# A nanobody against ribonuclease VapC24

This site on ribonuclease VapC24, from Mycobacterium tuberculosis, sets nonpolar helical surface among acidic and basic side chains. A binder has to cover the greasy parts while leaving each nearby charge either paired or in water. All structures here, and all judgements of whether binding rises, falls or holds, are computed rather than measured.

Target sequence: MLSIDTNILLYAQNRDCPEHDAAAAFLVECAGRADVAVCELVLMELYQLLRNPTVVTRPLEGPEAAEVCQTFRRNRRWALLENAPVMNEVWVLAATPRIARRRLFDARLALTLRHHGVDEFATRNINGFTDFGFSRVWDPITSDG

Starting nanobody: QVQLQESGGGLVQAGGSLRLSCAASGSTFITPASGWYRQAPGKEREFVAAIDLGGKAKYRDSVKGRFTISRDNAKNTVYLQMNSLKPEDTAVYYCAALIYVGRIIGLYWGQGTQVTVSS

Predicted complex (target, then binder):
Amino acid sequence: MLSIDTNILLYAQNRDCPEHDAAAAFLVECAGRADVAVCELVLMELYQLLRNPTVVTRPLEGPEAAEVCQTFRRNRRWALLENAPVMNEVWVLAATPRIARRRLFDARLALTLRHHGVDEFATRNINGFTDFGFSRVWDPITSDG
Amino acid sequence: QVQLQESGGGLVQAGGSLRLSCAASGSTFITPASGWYRQAPGKEREFVAAIDLGGKAKYRDSVKGRFTISRDNAKNTVYLQMNSLKPEDTAVYYCAALIYVGRIIGLYWGQGTQVTVSS
């Protein structure tokens, strides 16, 4: 089962970035697959980024950002993944000396995806996800994956 | 409301050719990406080809060199040229597109067009 990170979904929505065309084409490549899952943690992050003027040039209003997230939730071919009971492992990781602050959020997502049986993950941040037992972590913007 | 309509399906003998079209209608202005899927009876729907706004294409391995996806942005239409058709290409072919309606991207599907390749 494959899942898609927030940064890919953000680029697919955001016409103002050079990554847009490749991200949109990747979503079309995934749209009809029955082995794709999207995590609600990813959609919650997407909502925040779409409204943030330091992230996007033309921030969306709340109803618009919610509707973008609902676009991905309404794809009946995709599974929607909720949270998972992984927080004990996350807090163990949090004690790692010199851990980067955002690493914890990536770990929660990765462990949640793995709990639900996701083994392939499309992301711009390959290095952030290579240590969680995925069979493949790749950047669909720069490769044919 | 946005609607996708496929056309160009039919019955063709093995080795023959067909050209599928997918036209977007309604209040659509921008289609960043489009593609084709197919579904044979009793099988999962499978990816065939995708094309981005700049014309960069990607193909399922089994159709590379035989099928060509293209787009005409002025007509809001995407094409699938299918050459050297084989009986295993028999399926309902579906158009899929990512389309902006206002500022909101959406995912849209056509109703499908039947392609039948006789041996």

Numbering is sequential along each chain and follows no antibody scheme. Every replacement is in the binder, and each mutant is made from and compared with the working design, the best so far.

## The CDR3 tip and CDR1

We begin with R to N at position 103, in CDR3, which leaves predicted binding about the same. The arginine hydrogen-bonds to the backbone of target R58 and P59, rests on L60 and forms a salt bridge with E64. Asparagine keeps only the main-chain bond to target Q13, so those side-chain contacts seem dispensable. The working design stays as it is.

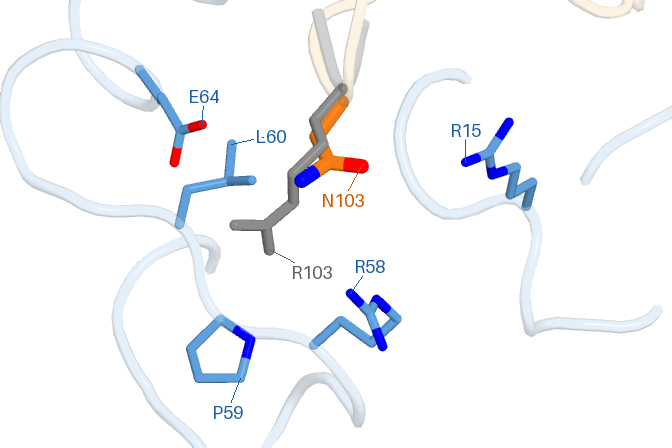
R to N at position 103, with the old side chain gray, the new one orange, and target R15, R58, P59, L60 and E64 blue. Throughout, dashed lines are the polar contacts of just the one model drawn; the discussion ignores those that don't recur across predictions.

In CDR1, A to W at position 33 makes the nanobody bind far worse in the prediction. Alanine lies against target A24, A25 and V28. Tryptophan also reaches target D21, but the nanobody shifts, and its Y37 loses hydrogen bonds to the backbone of target E29 and A31. There is probably no room for an indole against this helix, and alanine stays.

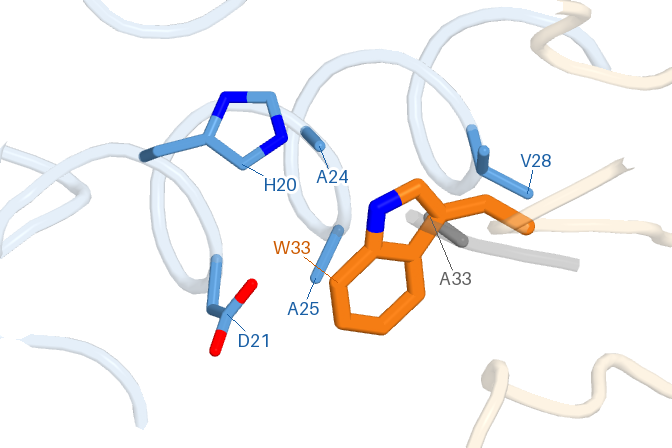
A to W at position 33, beside target D21, A24, A25 and V28.

With A to W at position 33 plus I to T at position 105, computed affinity comes out far behind the working design. In CDR3, threonine gains a hydrogen bond to target R15 and loses the main-chain bond to T71. The nanobody is again displaced, as with tryptophan alone, so the threonine need not be at fault. Neither is kept.

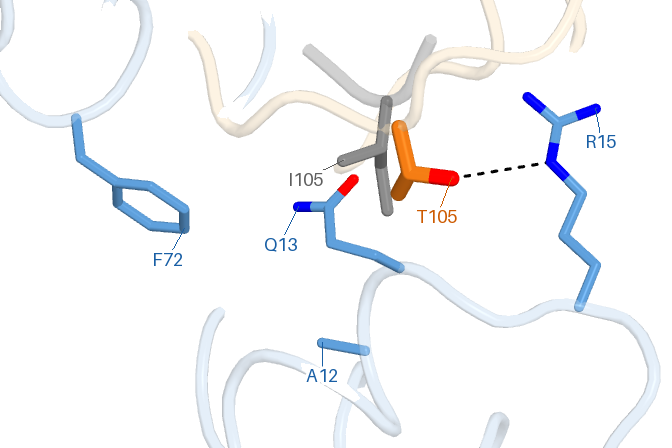
I to T at position 105, with target A12, Q13, R15 and F72.

## Along CDR3 and across to CDR2

For I to L at position 105 with L to K at position 107, predicted binding stays put. Binder L105 adds contact with target A12 but loses the main-chain bond to T71. Lysine still touches target A31, perhaps through its aliphatic stem, while giving up the leucine's contact with N75. The pair is tolerated but not carried forward.

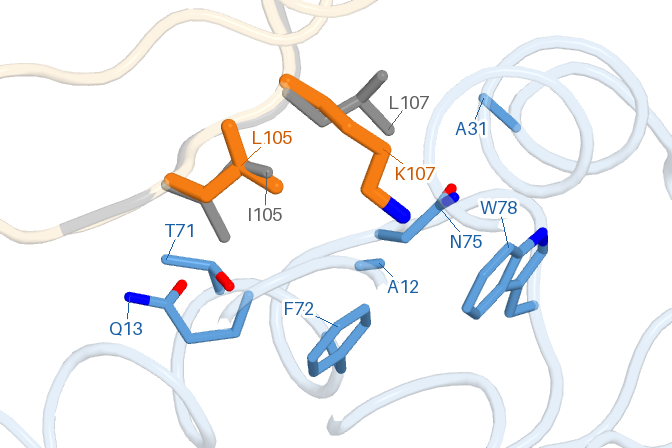
I to L at position 105 and L to K at position 107, with target A12, Q13, A31, T71 and N75.

Next come D to H at position 52 and I to Q at position 105, which leave modelled binding essentially unaffected. In CDR2, histidine removes a negative charge beside target D21 and reaches A25. Glutamine hydrogen-bonds to the backbone of target A12. Lost nonpolar contacts with target L27 and V28 may offset these gains, and the working design stands.

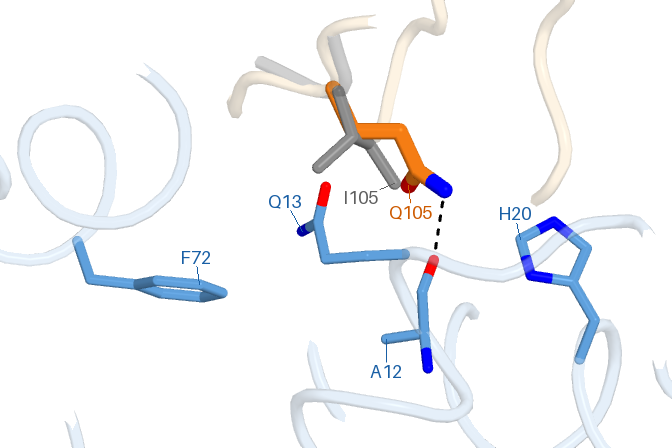
I to Q at position 105, among target A12, Q13, H20 and F72.

D to N at position 52 with L to G at position 98 makes little difference to predicted binding. Asparagine keeps the contact with target D21 without the like charge. Glycine, at the base of CDR3, gives up the leucine's packing against target A24, L27 and V28. The contacts do not explain why that loss is tolerated. Neither replacement is adopted.

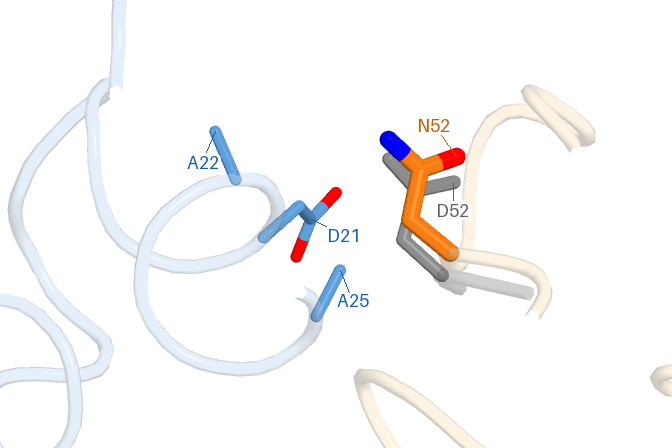
D to N at position 52, facing target D21, A22 and A25.

The expected affinity of the mutant with Y to D at position 100 and I to N at position 105 comes out even. Tyrosine lies against target Q13, R15 and H20 and bonds to the backbone there, whereas aspartate simply forms a salt bridge with R15. Asparagine adds a bond to the backbone of target A12. Packing seems to be traded for polar contacts, and the pair is set aside.

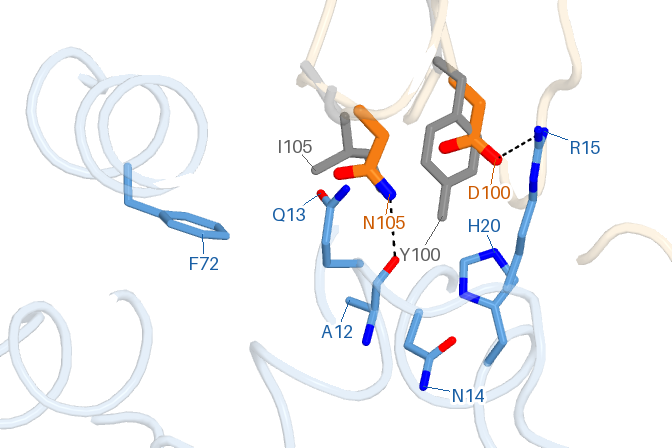
Y to D at position 100 and I to N at position 105, near target A12, Q13, R15 and H20.

With L to F at position 107, predicted binding goes up. Leucine touches only target A31 and N75; phenylalanine keeps both and extends to L27, T71, F72 and W78. The larger, flat ring probably fills a mostly nonpolar pocket, with aromatic neighbours that leucine does not reach. As the sole replacement it earns the credit, and F107 enters the working design.

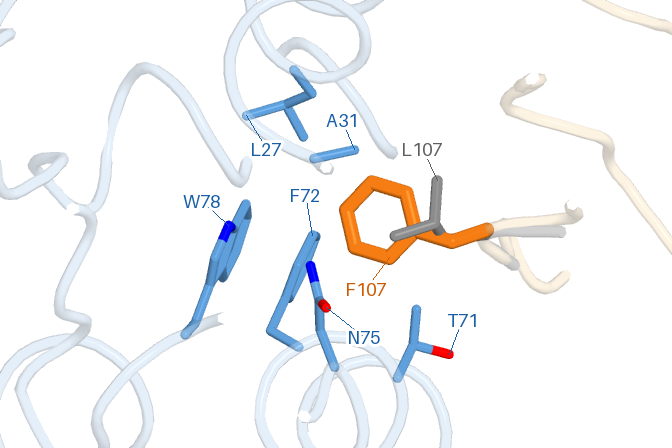
L to F at position 107, with target L27, A31, T71, F72, N75 and W78.

Now consider K to N at position 56 with L to Y at position 98, which diminishes computed binding. The CDR2 lysine only grazes target D144, and asparagine finds no lasting partner. Tyrosine adds target A12 to the leucine's contacts, but binder I105 loses its main-chain bond to target Q13. The ring may crowd CDR3, though the two replacements cannot be separated. Both are dropped.

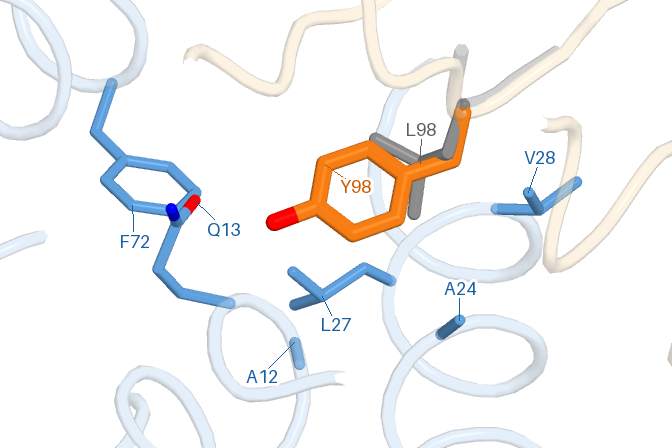
L to Y at position 98, against target A12, Q13, A24 and L27.

## CDR3 and the acidic helix

D to R at position 52 with R to V at position 103 leaves the nanobody binding much as before in the model. Binder R52 touches target D21 and A22 but forms no salt bridge. Valine lies against target L60 and E64, losing the ion pair with E64 and keeping the main-chain bond to Q13. Position 103 again looks permissive, and the working design is unchanged.

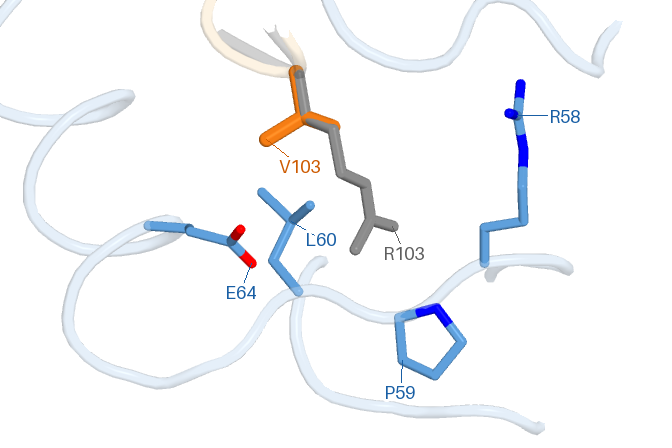
R to V at position 103, beside target R58, P59, L60 and E64.

With G to R at position 102 and G to R at position 106, predicted affinity comes out ahead. Binder G106 hardly reaches target T71, whereas R106 lies along target E67 and forms a salt bridge with it, despite the like charge of target R74 nearby. Position 102 has no stable contact before or after. The new ion pair is the likelier cause, but no mutant isolates it. Both arginines are carried forward.

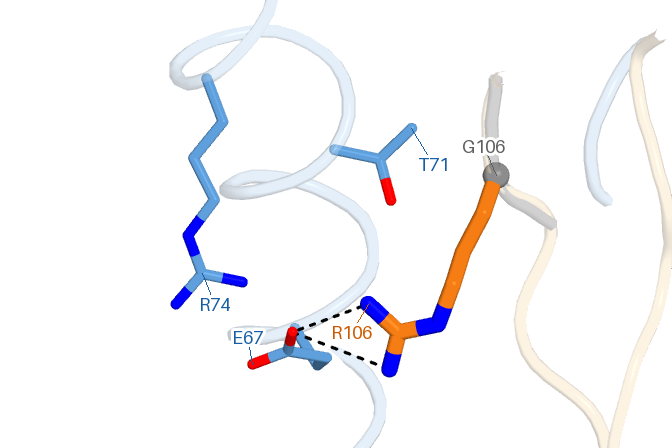
G to R at position 106, with target E67, T71 and R74.

## The nonpolar pocket and the CDR2 edge

For R to W at position 103 with F to V at position 107, modelled binding goes down. Tryptophan leaves the target loop around R58 for E64, E67 and V68 on the helix. Valine retains only target A31 from the phenylalanine's pocket. Since other replacements at 103 are tolerated, the vacated pocket is the more plausible cost. The mutant is discarded.

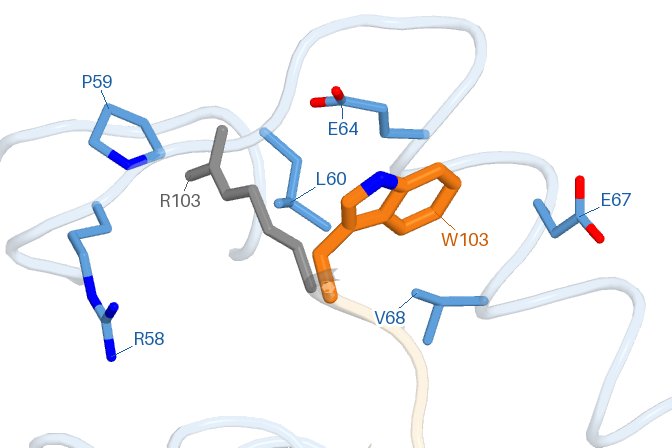
R to W at position 103, with target R58, L60, E64, E67 and V68.

Take next L to H at position 53 with F to S at position 107, which weakens predicted binding. Histidine, like leucine, merely brushes target D21. Serine is small and polar, and keeps only a glancing contact with target T71. This again suggests that the pocket needs filling, and neither replacement is retained.

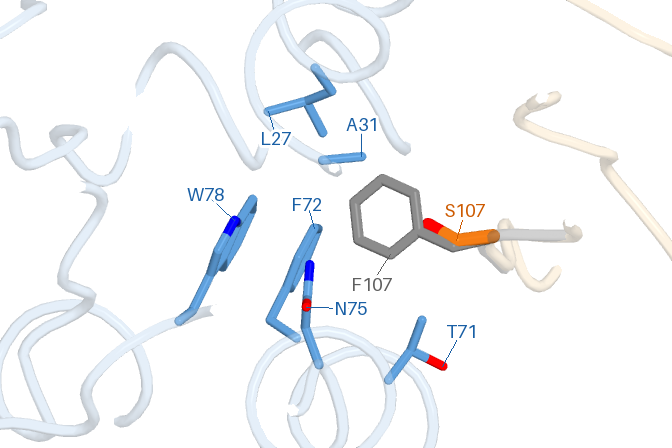
F to S at position 107, amid target L27, A31, T71, F72, N75 and W78.

On its own, D to N at position 52 makes no appreciable difference to computed binding. Both side chains rest on target D21, and the amide removes the close approach of like charges. That repulsion evidently costs little, perhaps because water screens it. The working design keeps D52.

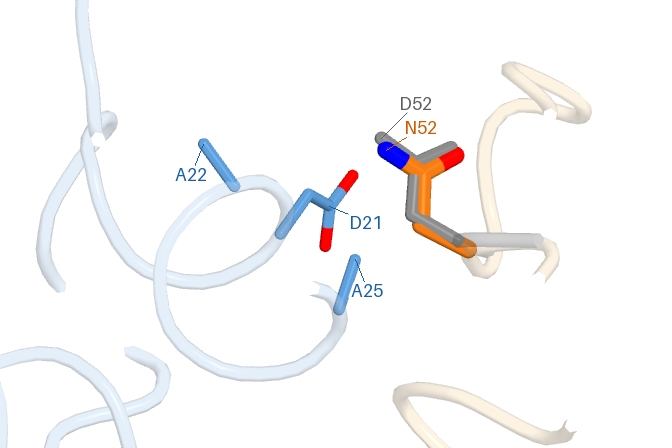
D to N at position 52, next to target D21, A22 and A25.

## The charged rim and the base of CDR3

The predicted affinity with L to R at position 53 and Y to E at position 100 comes out slightly ahead. Arginine turns a marginal contact with target D21 into a salt bridge. Tyrosine by now touches only target R15, and glutamate keeps that contact while pairing with its charge. Binder R103 loses its bridge to target E64. The small gain may reflect better charge matching, and both replacements join the working design.

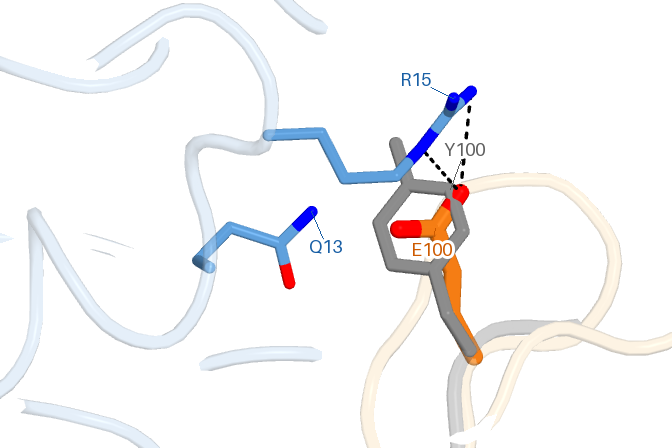
Y to E at position 100, with target Q13 and R15.

With K to R at position 56 and R to Y at position 106, expected binding falls. Binder K56 now pairs with target D144, while arginine there only skims target D21 and A22. Tyrosine touches target E67 and T71 but offers E67 a neutral hydrogen bond in place of a salt bridge. Binder R53 also parts from target D21. Lost ion pairs plausibly explain the decline, and neither replacement stays.

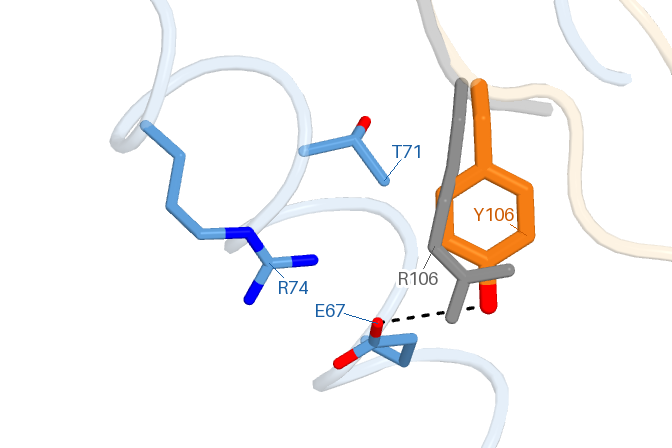
R to Y at position 106, beside target E67, T71 and R74.

Here we have P to Y at position 32 with E to R at position 100, and predicted binding is about unchanged. In CDR1, tyrosine keeps the proline's contact with target H20 and exchanges A24 for R15. Arginine puts a like charge by target R15 where there was a salt bridge. The new packing, or a new bridge from binder K58 to target D144, may compensate. The working design stands.

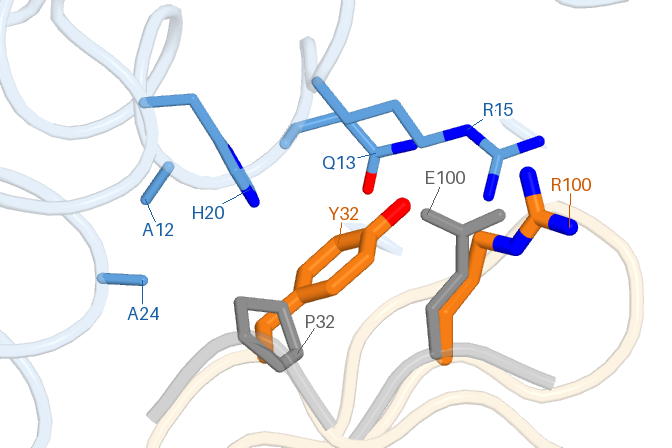
P to Y at position 32 and E to R at position 100, near target R15, H20 and A24.

L to F at position 98 with I to K at position 104 makes the nanobody bind far worse in the model. Phenylalanine adds target A12 to A24 and L27, and lysine touches target E67 and V68 as isoleucine does. Binder R103, however, loses its hydrogen bonds to target Q13 and R58. A ring at 98 may again disturb CDR3, or the lysine may sit poorly against valine. Both are rejected.

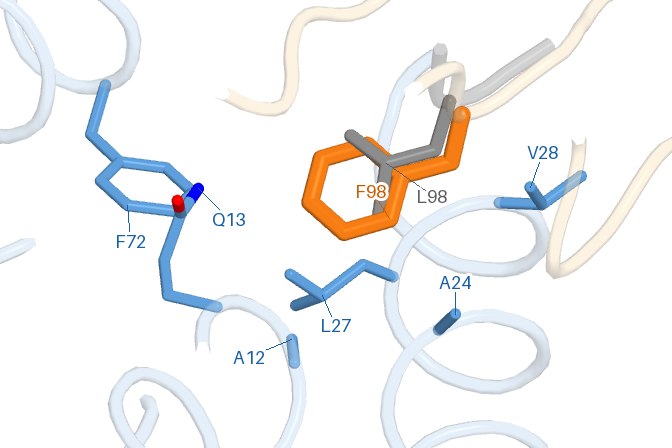
L to F at position 98, with target A12, Q13, A24 and L27.

## The whole interface

The best design of the series carries L to R at position 53, Y to E at position 100, G to R at positions 102 and 106, and L to F at position 107. It is predicted to bind far better than the start, and its interface is modelled with confidence.

Final nanobody: QVQLQESGGGLVQAGGSLRLSCAASGSTFITPASGWYRQAPGKEREFVAAIDRGGKAKYRDSVKGRFTISRDNAKNTVYLQMNSLKPEDTAVYYCAALIEVRRIIRFYWGQGTQVTVSS

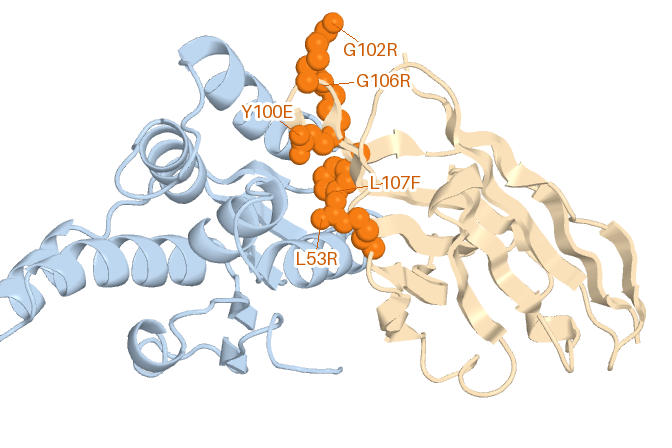
The final complex, with the target pale blue, the binder pale orange and side chains that differ from the start as orange spheres.

The predictions most clearly favor phenylalanine at binder position 107, in the pocket lined by target L27, F72 and W78. Around it they favor complementary charges: arginine at 106 for target E67 and, more weakly, arginine at 53 for target D21 with glutamate at 100 for target R15. These charges are tested only in paired replacements, so their individual worth is uncertain.

The modelled interface also rests on binder Y37 bonding to the target backbone around V28 to G32, binder K56 and K58 pairing with target D144 and E29, and the CDR3 main chain bonding to target Q13 and T71. Binder positions 52, 103 and 105 accept varied side chains.

The predictions favor keeping binder position 33 small and, less certainly, keeping leucine at 98 and isoleucine at 104. They argue against tryptophan at 33 and, on the evidence of paired replacements, against aromatic rings at 98 or small side chains at 107. Added bulk appears to help where the target has room for it, and to hurt where it costs backbone hydrogen bonds.